Interviewer: The site on the R3H domain of Streptococcus pneumoniae RNA-binding protein KhpB mixes greasy helical side chains with charged ones. How does an antibody Fv cover the first kind while accommodating the second?

The target sequence is: EHRAEVLQTYAQKLATRVLEEGRSHKTDPMSNSERKIIHRIISRMDGVTSYSEGDEPNRYVVVDTE

The starting Fv is: VH: QVQLVQSGAEVKKPGASVKVSCKASGYLNPDDTINWMRQAPGQGLEWMGWISLEDGATTYADKFQGRVTFTLDTSISTAYMELSRLRSDDTAVYYCARAVNILRLYIVTKWGQGTLVTVSS VL: DVVMTQSPLSLPVTLGQPASISCRSSQSLLSSNGIDSLHWYLQKPGQSPQLLIYLASMRDWGVPDRFSGSGSGTDFTLKISRVEAEDVGVYYCMQALGSPTTFGQGTKLEIK

Modelled complex:
Amino acid sequence: EHRAEVLQTYAQKLATRVLEEGRSHKTDPMSNSERKIIHRIISRMDGVTSYSEGDEPNRYVVVDTE
Amino acid sequence: QVQLVQSGAEVKKPGASVKVSCKASGYLNPDDTINWMRQAPGQGLEWMGWISLEDGATTYADKFQGRVTFTLDTSISTAYMELSRLRSDDTAVYYCARAVNILRLYIVTKWGQGTLVTVSS
Amino acid sequence: DVVMTQSPLSLPVTLGQPASISCRSSQSLLSSNGIDSLHWYLQKPGQSPQLLIYLASMRDWGVPDRFSGSGSGTDFTLKISRVEAEDVGVYYCMQALGSPTTFGQGTKLEIK
């Protein structure tokens, strides 16, 4: 599915920036289903973690160093 | 896998209306939209607007505002486009197309087979 | 409205040779997420358009890897590394960042 492919690329770029800069980065608000996919992707990567923040419809993902 | 099947060709006189159907088979995410485009003979593609599958909200291209109406019948997974006050330059193939919503970007991924509407006296 | 300008509009190509199509937009197509909202479609003779490349560079499923998309912002390119007979048709770029959605004029690819 197109969503999974796009979100995989996006999450990897976010994680790379977090590791390179040594600080957290926030996404723009996105749907709950998109946040779940990003969390799954980040959970399989070393050195990074993620959590959701904010209230719908402005809820977003924070990716941070572990 | 989504497929979009449109109603058959129509011949209309100037001043009439036409209603084209677009039936979806397969799963459509409520975040998706159905877009309508047209293509006059030998010409390029022209966007007419879209309808949200979530709440039925519509956006019409300015050129068609006031003449076109998009509707949904979710019970039969069918979208409709009705164009009124037809004139000869409305002769075109009309397409429905599904756009997926990813990170609030809309990507048209599947097109119906097209419906020829001919307007002549 | 965002104006999309394709070049060339007519592209005769010898079978097996490369082809390149340019698409330029009057405004940047780069979204706030850093993703270009620019897509490429092929309309083969007598058929409806089909997606080739989405988000500037991502190939749709089943699209041969001889097709590639590149570019960002306002300048985008579709390349075919070796043209085959099945590639004949009209290629359109489309932007969906701004409303209304707009298309390039189309590039007709023919085997000469």

Designer: We can compare variants, though every structure and outcome here is a prediction, with no measured affinity behind it. Numbering is sequential along each chain. Binder residues carry VH or VL, and the rest are the target's. The template is the best design so far.

Interviewer: Is VH N29S/I102V with VL M58K predicted to bind more tightly than the start? VH N29 touches R3, VH I102 meets H2, R3 and V6, and VL M58 lies against E5 and V6.

Designer: No, less tightly. The valine trades H2 for L7, the lysine hydrogen-bonds to T9, and the serine only grazes R3. VH CDR3 loses contact with M30, P29 and P57, but no single mutation can be blamed.

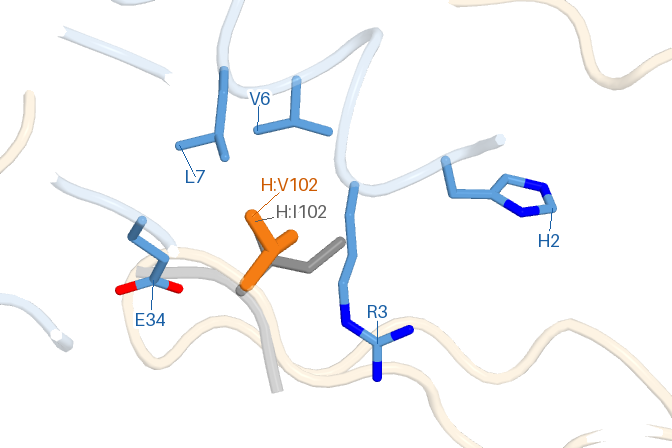
VH I102V beside H2, R3, V6, L7 and E34, with the old side chain gray, the new one orange and target residues blue. Each close-up shows one of several predicted models, with close polar atoms joined by dashes; the discussion ignores those that don't recur across predictions.

Interviewer: Would swapping the template for VL Y54H/L55M/M58T improve it? All three original residues touch V6, and the tyrosine also hydrogen-bonds to E5.

Designer: No, a large predicted setback. No reliable pose emerges, so contacts cannot explain it.

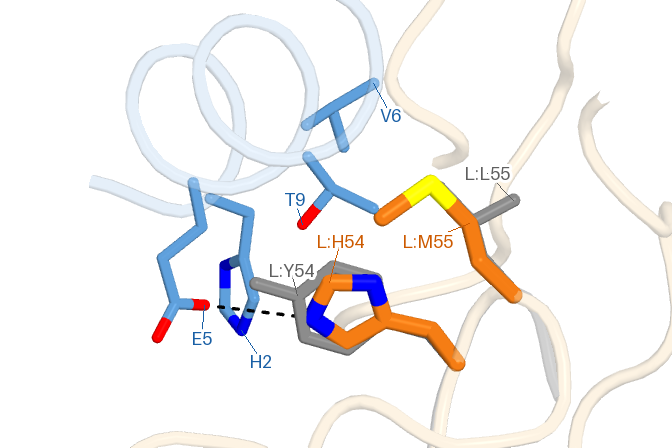
VL Y54H/L55M near H2, E5, V6 and T9, with the old binder overlaid on the new pose.

Interviewer: Does VH L103V enhance binding? This CDR3 leucine rests against L7, Y10 and M30, with a backbone hydrogen bond to E34.

Designer: No, it sharply reduces predicted binding. Valine keeps Y10 and M30 but loses L7 and the bond to E34. It is probably too short to fill this hydrophobic patch.

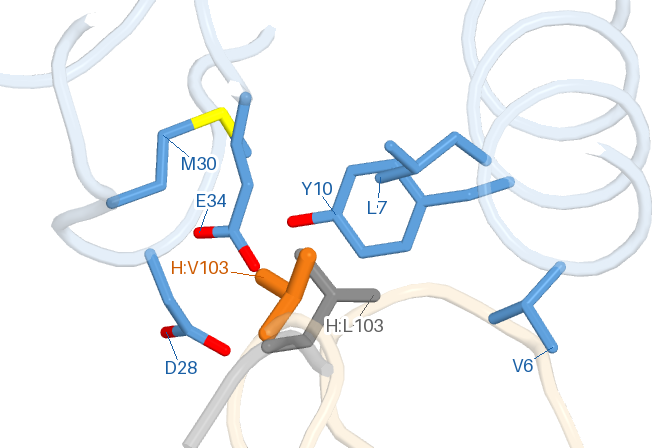
VH L103V among V6, L7, Y10, D28, M30 and E34.

Interviewer: Evaluate VL N33F against the template. This CDR1 asparagine hydrogen-bonds to Y10 and touches D28.

Designer: It is predicted to outperform the template, and replaces it. Phenylalanine gives up the hydrogen bond but contacts Y10, D28 and now M30. Broader nonpolar coverage seems worth more here than that bond.

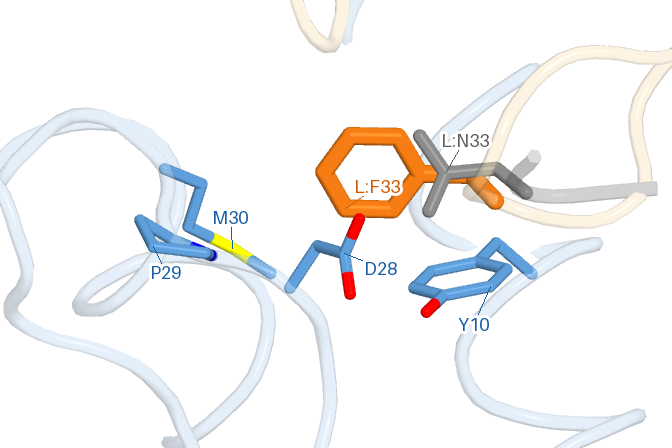
VL N33F beside Y10, D28, P29 and M30.

Interviewer: Does VH L103K with VL W61K bind more tightly? The leucine sits on L7, Y10 and M30, while the tryptophan just brushes E1.

Designer: No, far less tightly in the prediction, with no dependable pose. Burying a charge in the leucine's patch is a plausible cause, though this round doesn't isolate it.

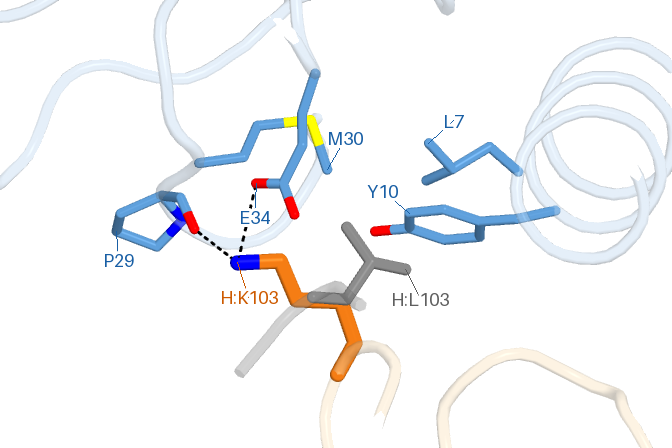
VH L103K with L7, Y10, P29, M30 and E34.

Interviewer: Would VH N29S/I102V/T109D be an improvement? The asparagine now skims R3, the isoleucine meets H2, R3 and V6, and the threonine touches H2.

Designer: Yes, a predicted improvement, and all three carry forward. The valine again trades H2 for L7, the aspartate hydrogen-bonds to H2, and the serine stays marginal. Pairing nonpolar with nonpolar and polar with polar may help, but the credit belongs to the set.

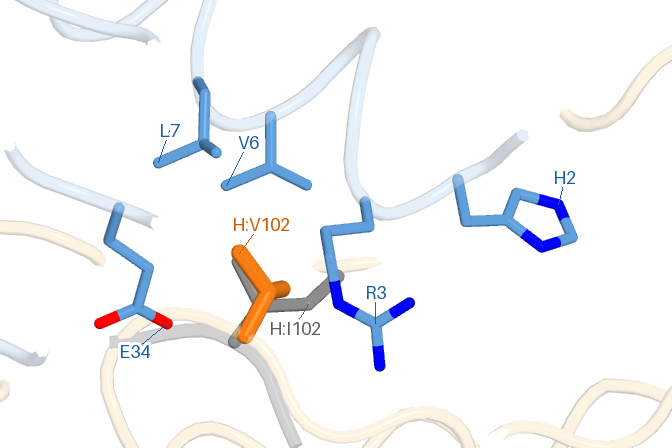
VH I102V among H2, R3, V6, L7 and E34.

Interviewer: Does VL F33V enhance binding? The ring currently spans Y10, D28 and M30.

Designer: No, modelled binding falls steeply. Valine reaches only Y10, which suggests that this position needs size as well as hydrophobicity.

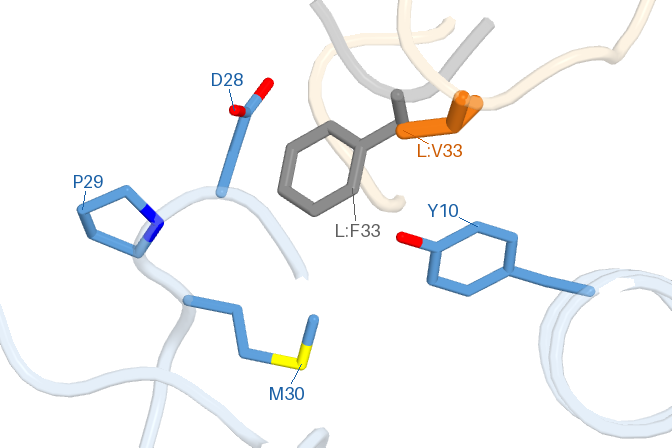
VL F33V beside Y10, D28, P29 and M30.

Interviewer: How does VL M58I compare? This CDR2 methionine lies along E5 and V6.

Designer: It probably underperforms the template. Isoleucine makes only glancing contact with E5 and T9, perhaps because its branched shape follows the helix less easily than flexible methionine.

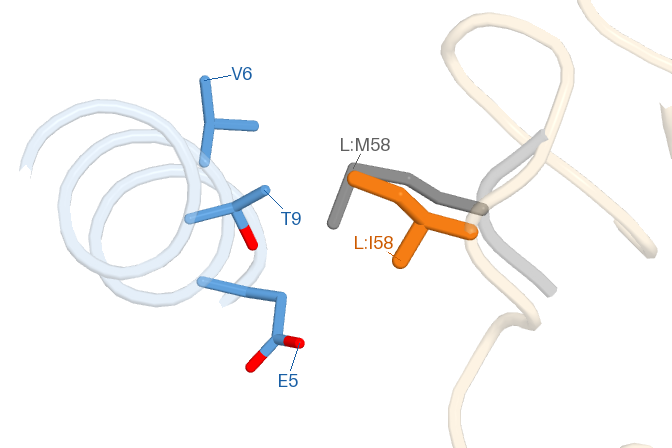
VL M58I near E5, V6 and T9.

Interviewer: Does VH V100Y/V102Y bind more tightly? Both valines touch R3, and the second also meets V6 and L7.

Designer: No, it is expected to bind much less tightly. Two bulky rings may crowd the helix, but the pose is too uncertain to show that.

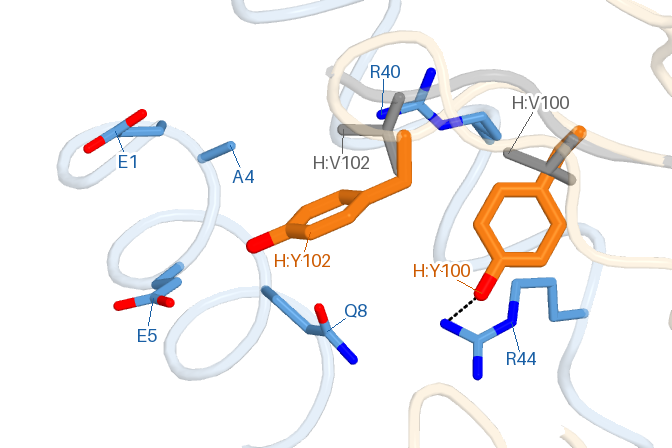
VH V100Y/V102Y near E1, A4, E5, Q8, R40 and R44, with the old binder overlaid on the new pose.

Interviewer: Would switching to VL Y54H alone improve things? This framework tyrosine contacts H2 and V6 and hydrogen-bonds to E5.

Designer: No, a computed setback. Histidine keeps H2 and the bond to E5 but loses V6. The larger ring's nonpolar contact therefore seems to matter.

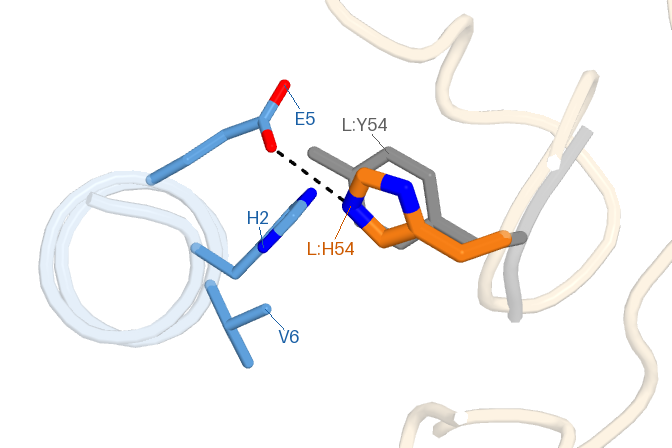
VL Y54H beside H2, E5 and V6.

Interviewer: Does VH D31Y with VL F33K/W61K enhance binding? The aspartate grazes R3, the phenylalanine covers Y10, D28 and M30, and the tryptophan has no lasting contact.

Designer: No, it greatly reduces predicted binding. VL K33 touches Y10 and forms a salt bridge with D28, while the other new residues find no stable partner. Both VL K33 and VH L103 miss M30, so the bridge apparently cannot repay the lost packing, although the mutations aren't separated.

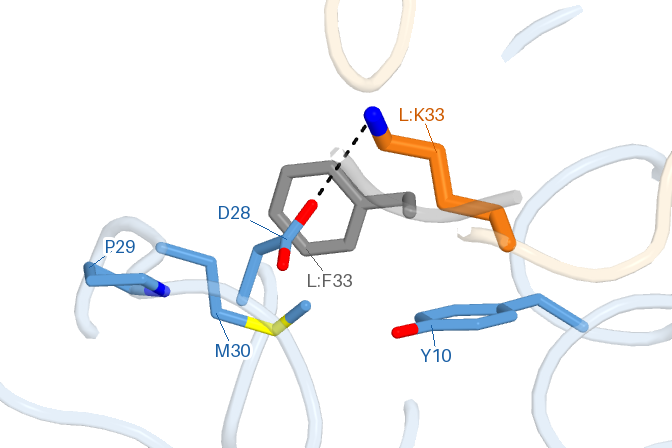
VL F33K with Y10, D28, P29 and M30.

Interviewer: Evaluate VH S29E/D109Q with VL D60S. The serine brushes R3, and both aspartates hydrogen-bond to H2.

Designer: It is predicted to underperform by a wide margin. Both bonds to H2 survive, but the glutamate lands near E1, and VH R98 approaches R3. Like-charge repulsion may contribute, yet new salt bridges also form, so the contacts give no clean explanation.

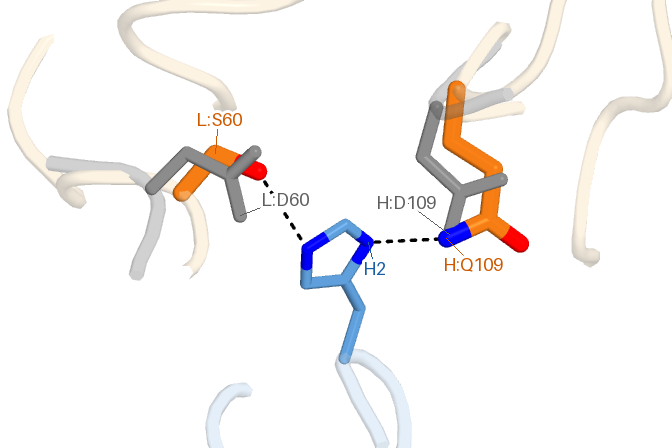
VH D109Q and VL D60S around H2.

Interviewer: Does VL G34E/I35F bind more tightly? In CDR1, the glycine has no consistent contact, and the isoleucine hardly reaches V6 and Y10.

Designer: Yes, more tightly by prediction, and it becomes the template. The glutamate makes a salt bridge with R17 and a backbone hydrogen bond to K13. The phenylalanine lies across V6, T9 and Y10. Charge pairing, fuller packing or both could account for the gain.

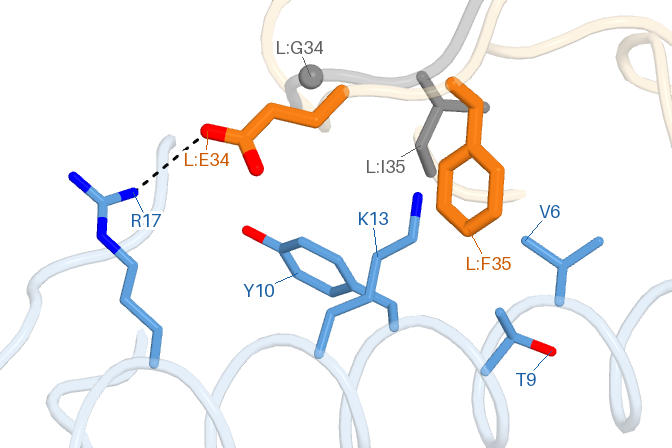
VL G34E/I35F along V6, T9, Y10, K13 and R17.

Interviewer: Would VH T33S/D109T with VL M58I improve on that? VH T33 has no regular partner, the aspartate bonds to H2, and the methionine now touches just E5.

Designer: No, it's predicted to be a lateral change, so the template stays. The new threonine touches H2 without the bond, the isoleucine skims E5 and T9, and the serine remains unengaged. Contacts gained elsewhere, including VL F35 against K13, may compensate.

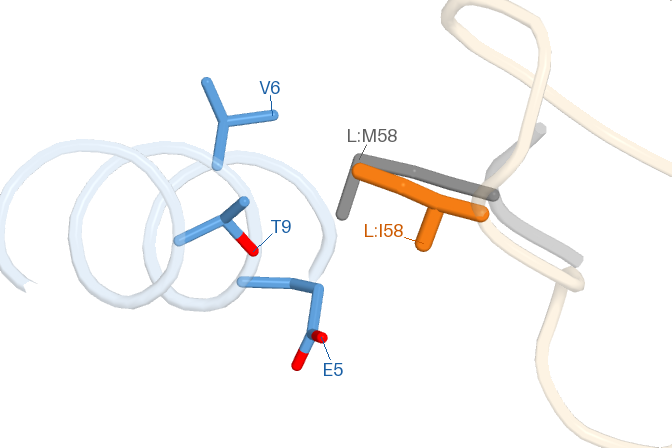
VL M58I beside E5, V6 and T9.

Interviewer: Does VH A57E/D109T with VL M58F enhance binding? The alanine has no persistent contact, and the other two meet H2 and E5, respectively.

Designer: No, computed binding is essentially unaltered. The glutamate finds no partner, the threonine rests on H2, and the phenylalanine covers E5 and T9. That spot seems to have room for a ring.

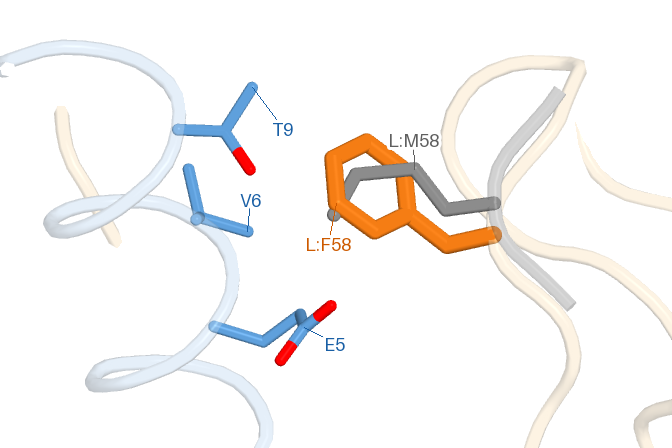
VL M58F against E5, V6 and T9.

Interviewer: How does VH I107S with VL F33V compare? The isoleucine lightly touches H2 and V6, and the phenylalanine spans Y10, D28 and M30.

Designer: It is expected to underperform the template. The serine only grazes H2, VH D109 loses its hydrogen bond, and the valine again keeps just Y10. Given the earlier valine result, losing the ring is a likely cause.

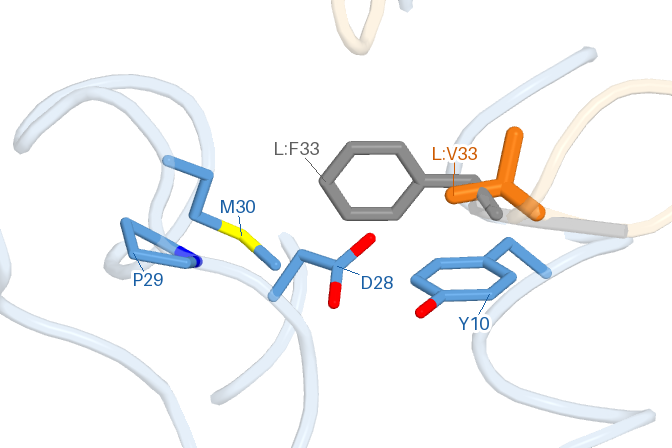
VL F33V near Y10, D28, P29 and M30.

Interviewer: Does VH D109T with VL M58K bind more tightly? The old residues contact H2 and E5, respectively.

Designer: No, about as tightly in the prediction. The threonine keeps touching H2, while the lysine adds a salt bridge with E5 and a hydrogen bond to T9. These may merely repay the cost of shedding water.

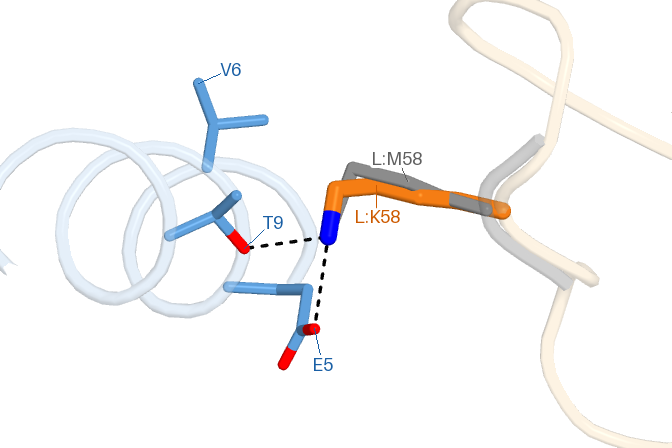
VL M58K beside E5, V6 and T9.

Interviewer: Would VH D109T alone improve the template? It replaces the aspartate that hydrogen-bonds to H2.

Designer: No, another predicted lateral change. Threonine sits against H2 without the bond, so that bond appears dispensable in this template.

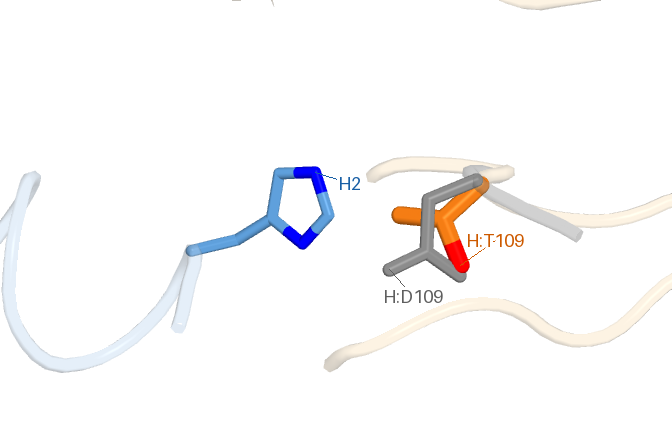
VH D109T next to H2.

Interviewer: Which design comes out best overall?

Designer: The one carrying VH N29S/I102V/T109D and VL N33F/G34E/I35F. It is predicted to bind far better than the start, with a confidently modelled interface.

Its sequence is: VH: QVQLVQSGAEVKKPGASVKVSCKASGYLSPDDTINWMRQAPGQGLEWMGWISLEDGATTYADKFQGRVTFTLDTSISTAYMELSRLRSDDTAVYYCARAVNVLRLYIVDKWGQGTLVTVSS VL: DVVMTQSPLSLPVTLGQPASISCRSSQSLLSSFEFDSLHWYLQKPGQSPQLLIYLASMRDWGVPDRFSGSGSGTDFTLKISRVEAEDVGVYYCMQALGSPTTFGQGTKLEIK

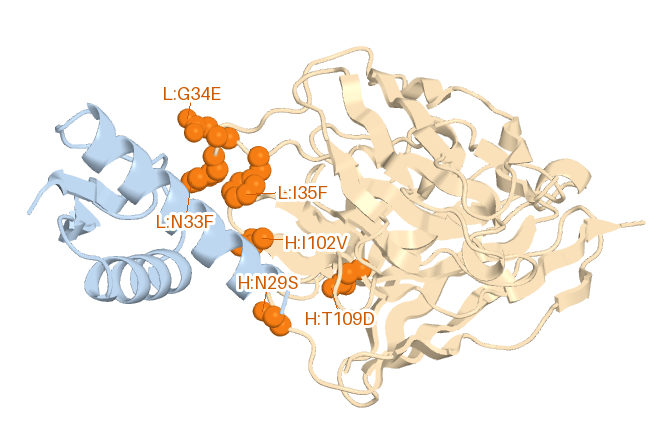
The whole final complex, with the target pale blue, the binder pale orange and side chains that differ from the start as orange spheres.

Interviewer: What does this target want from a binder?

Designer: The predictions favor well-fitted nonpolar coverage of V6, L7, Y10 and M30. That means leucine at VH 103, phenylalanine at VL 33 and tyrosine at VL 54, each supported by a single mutation. They also favor compact valines at VH 100 and 102, and a glutamate at VL 34 facing R17 beside a phenylalanine at VL 35, though that evidence comes from grouped mutations.

The edges look more forgiving. VH 109 takes aspartate or threonine against H2. VL 58 tolerates several side chains in the best design's background, although isoleucine probably hurts in an earlier one. The predictions argue against shrinking VH 103 or VL 33 and, less directly, against lysine at either or tyrosines at both VH 100 and 102. An added polar bond seems a poor trade for lost packing.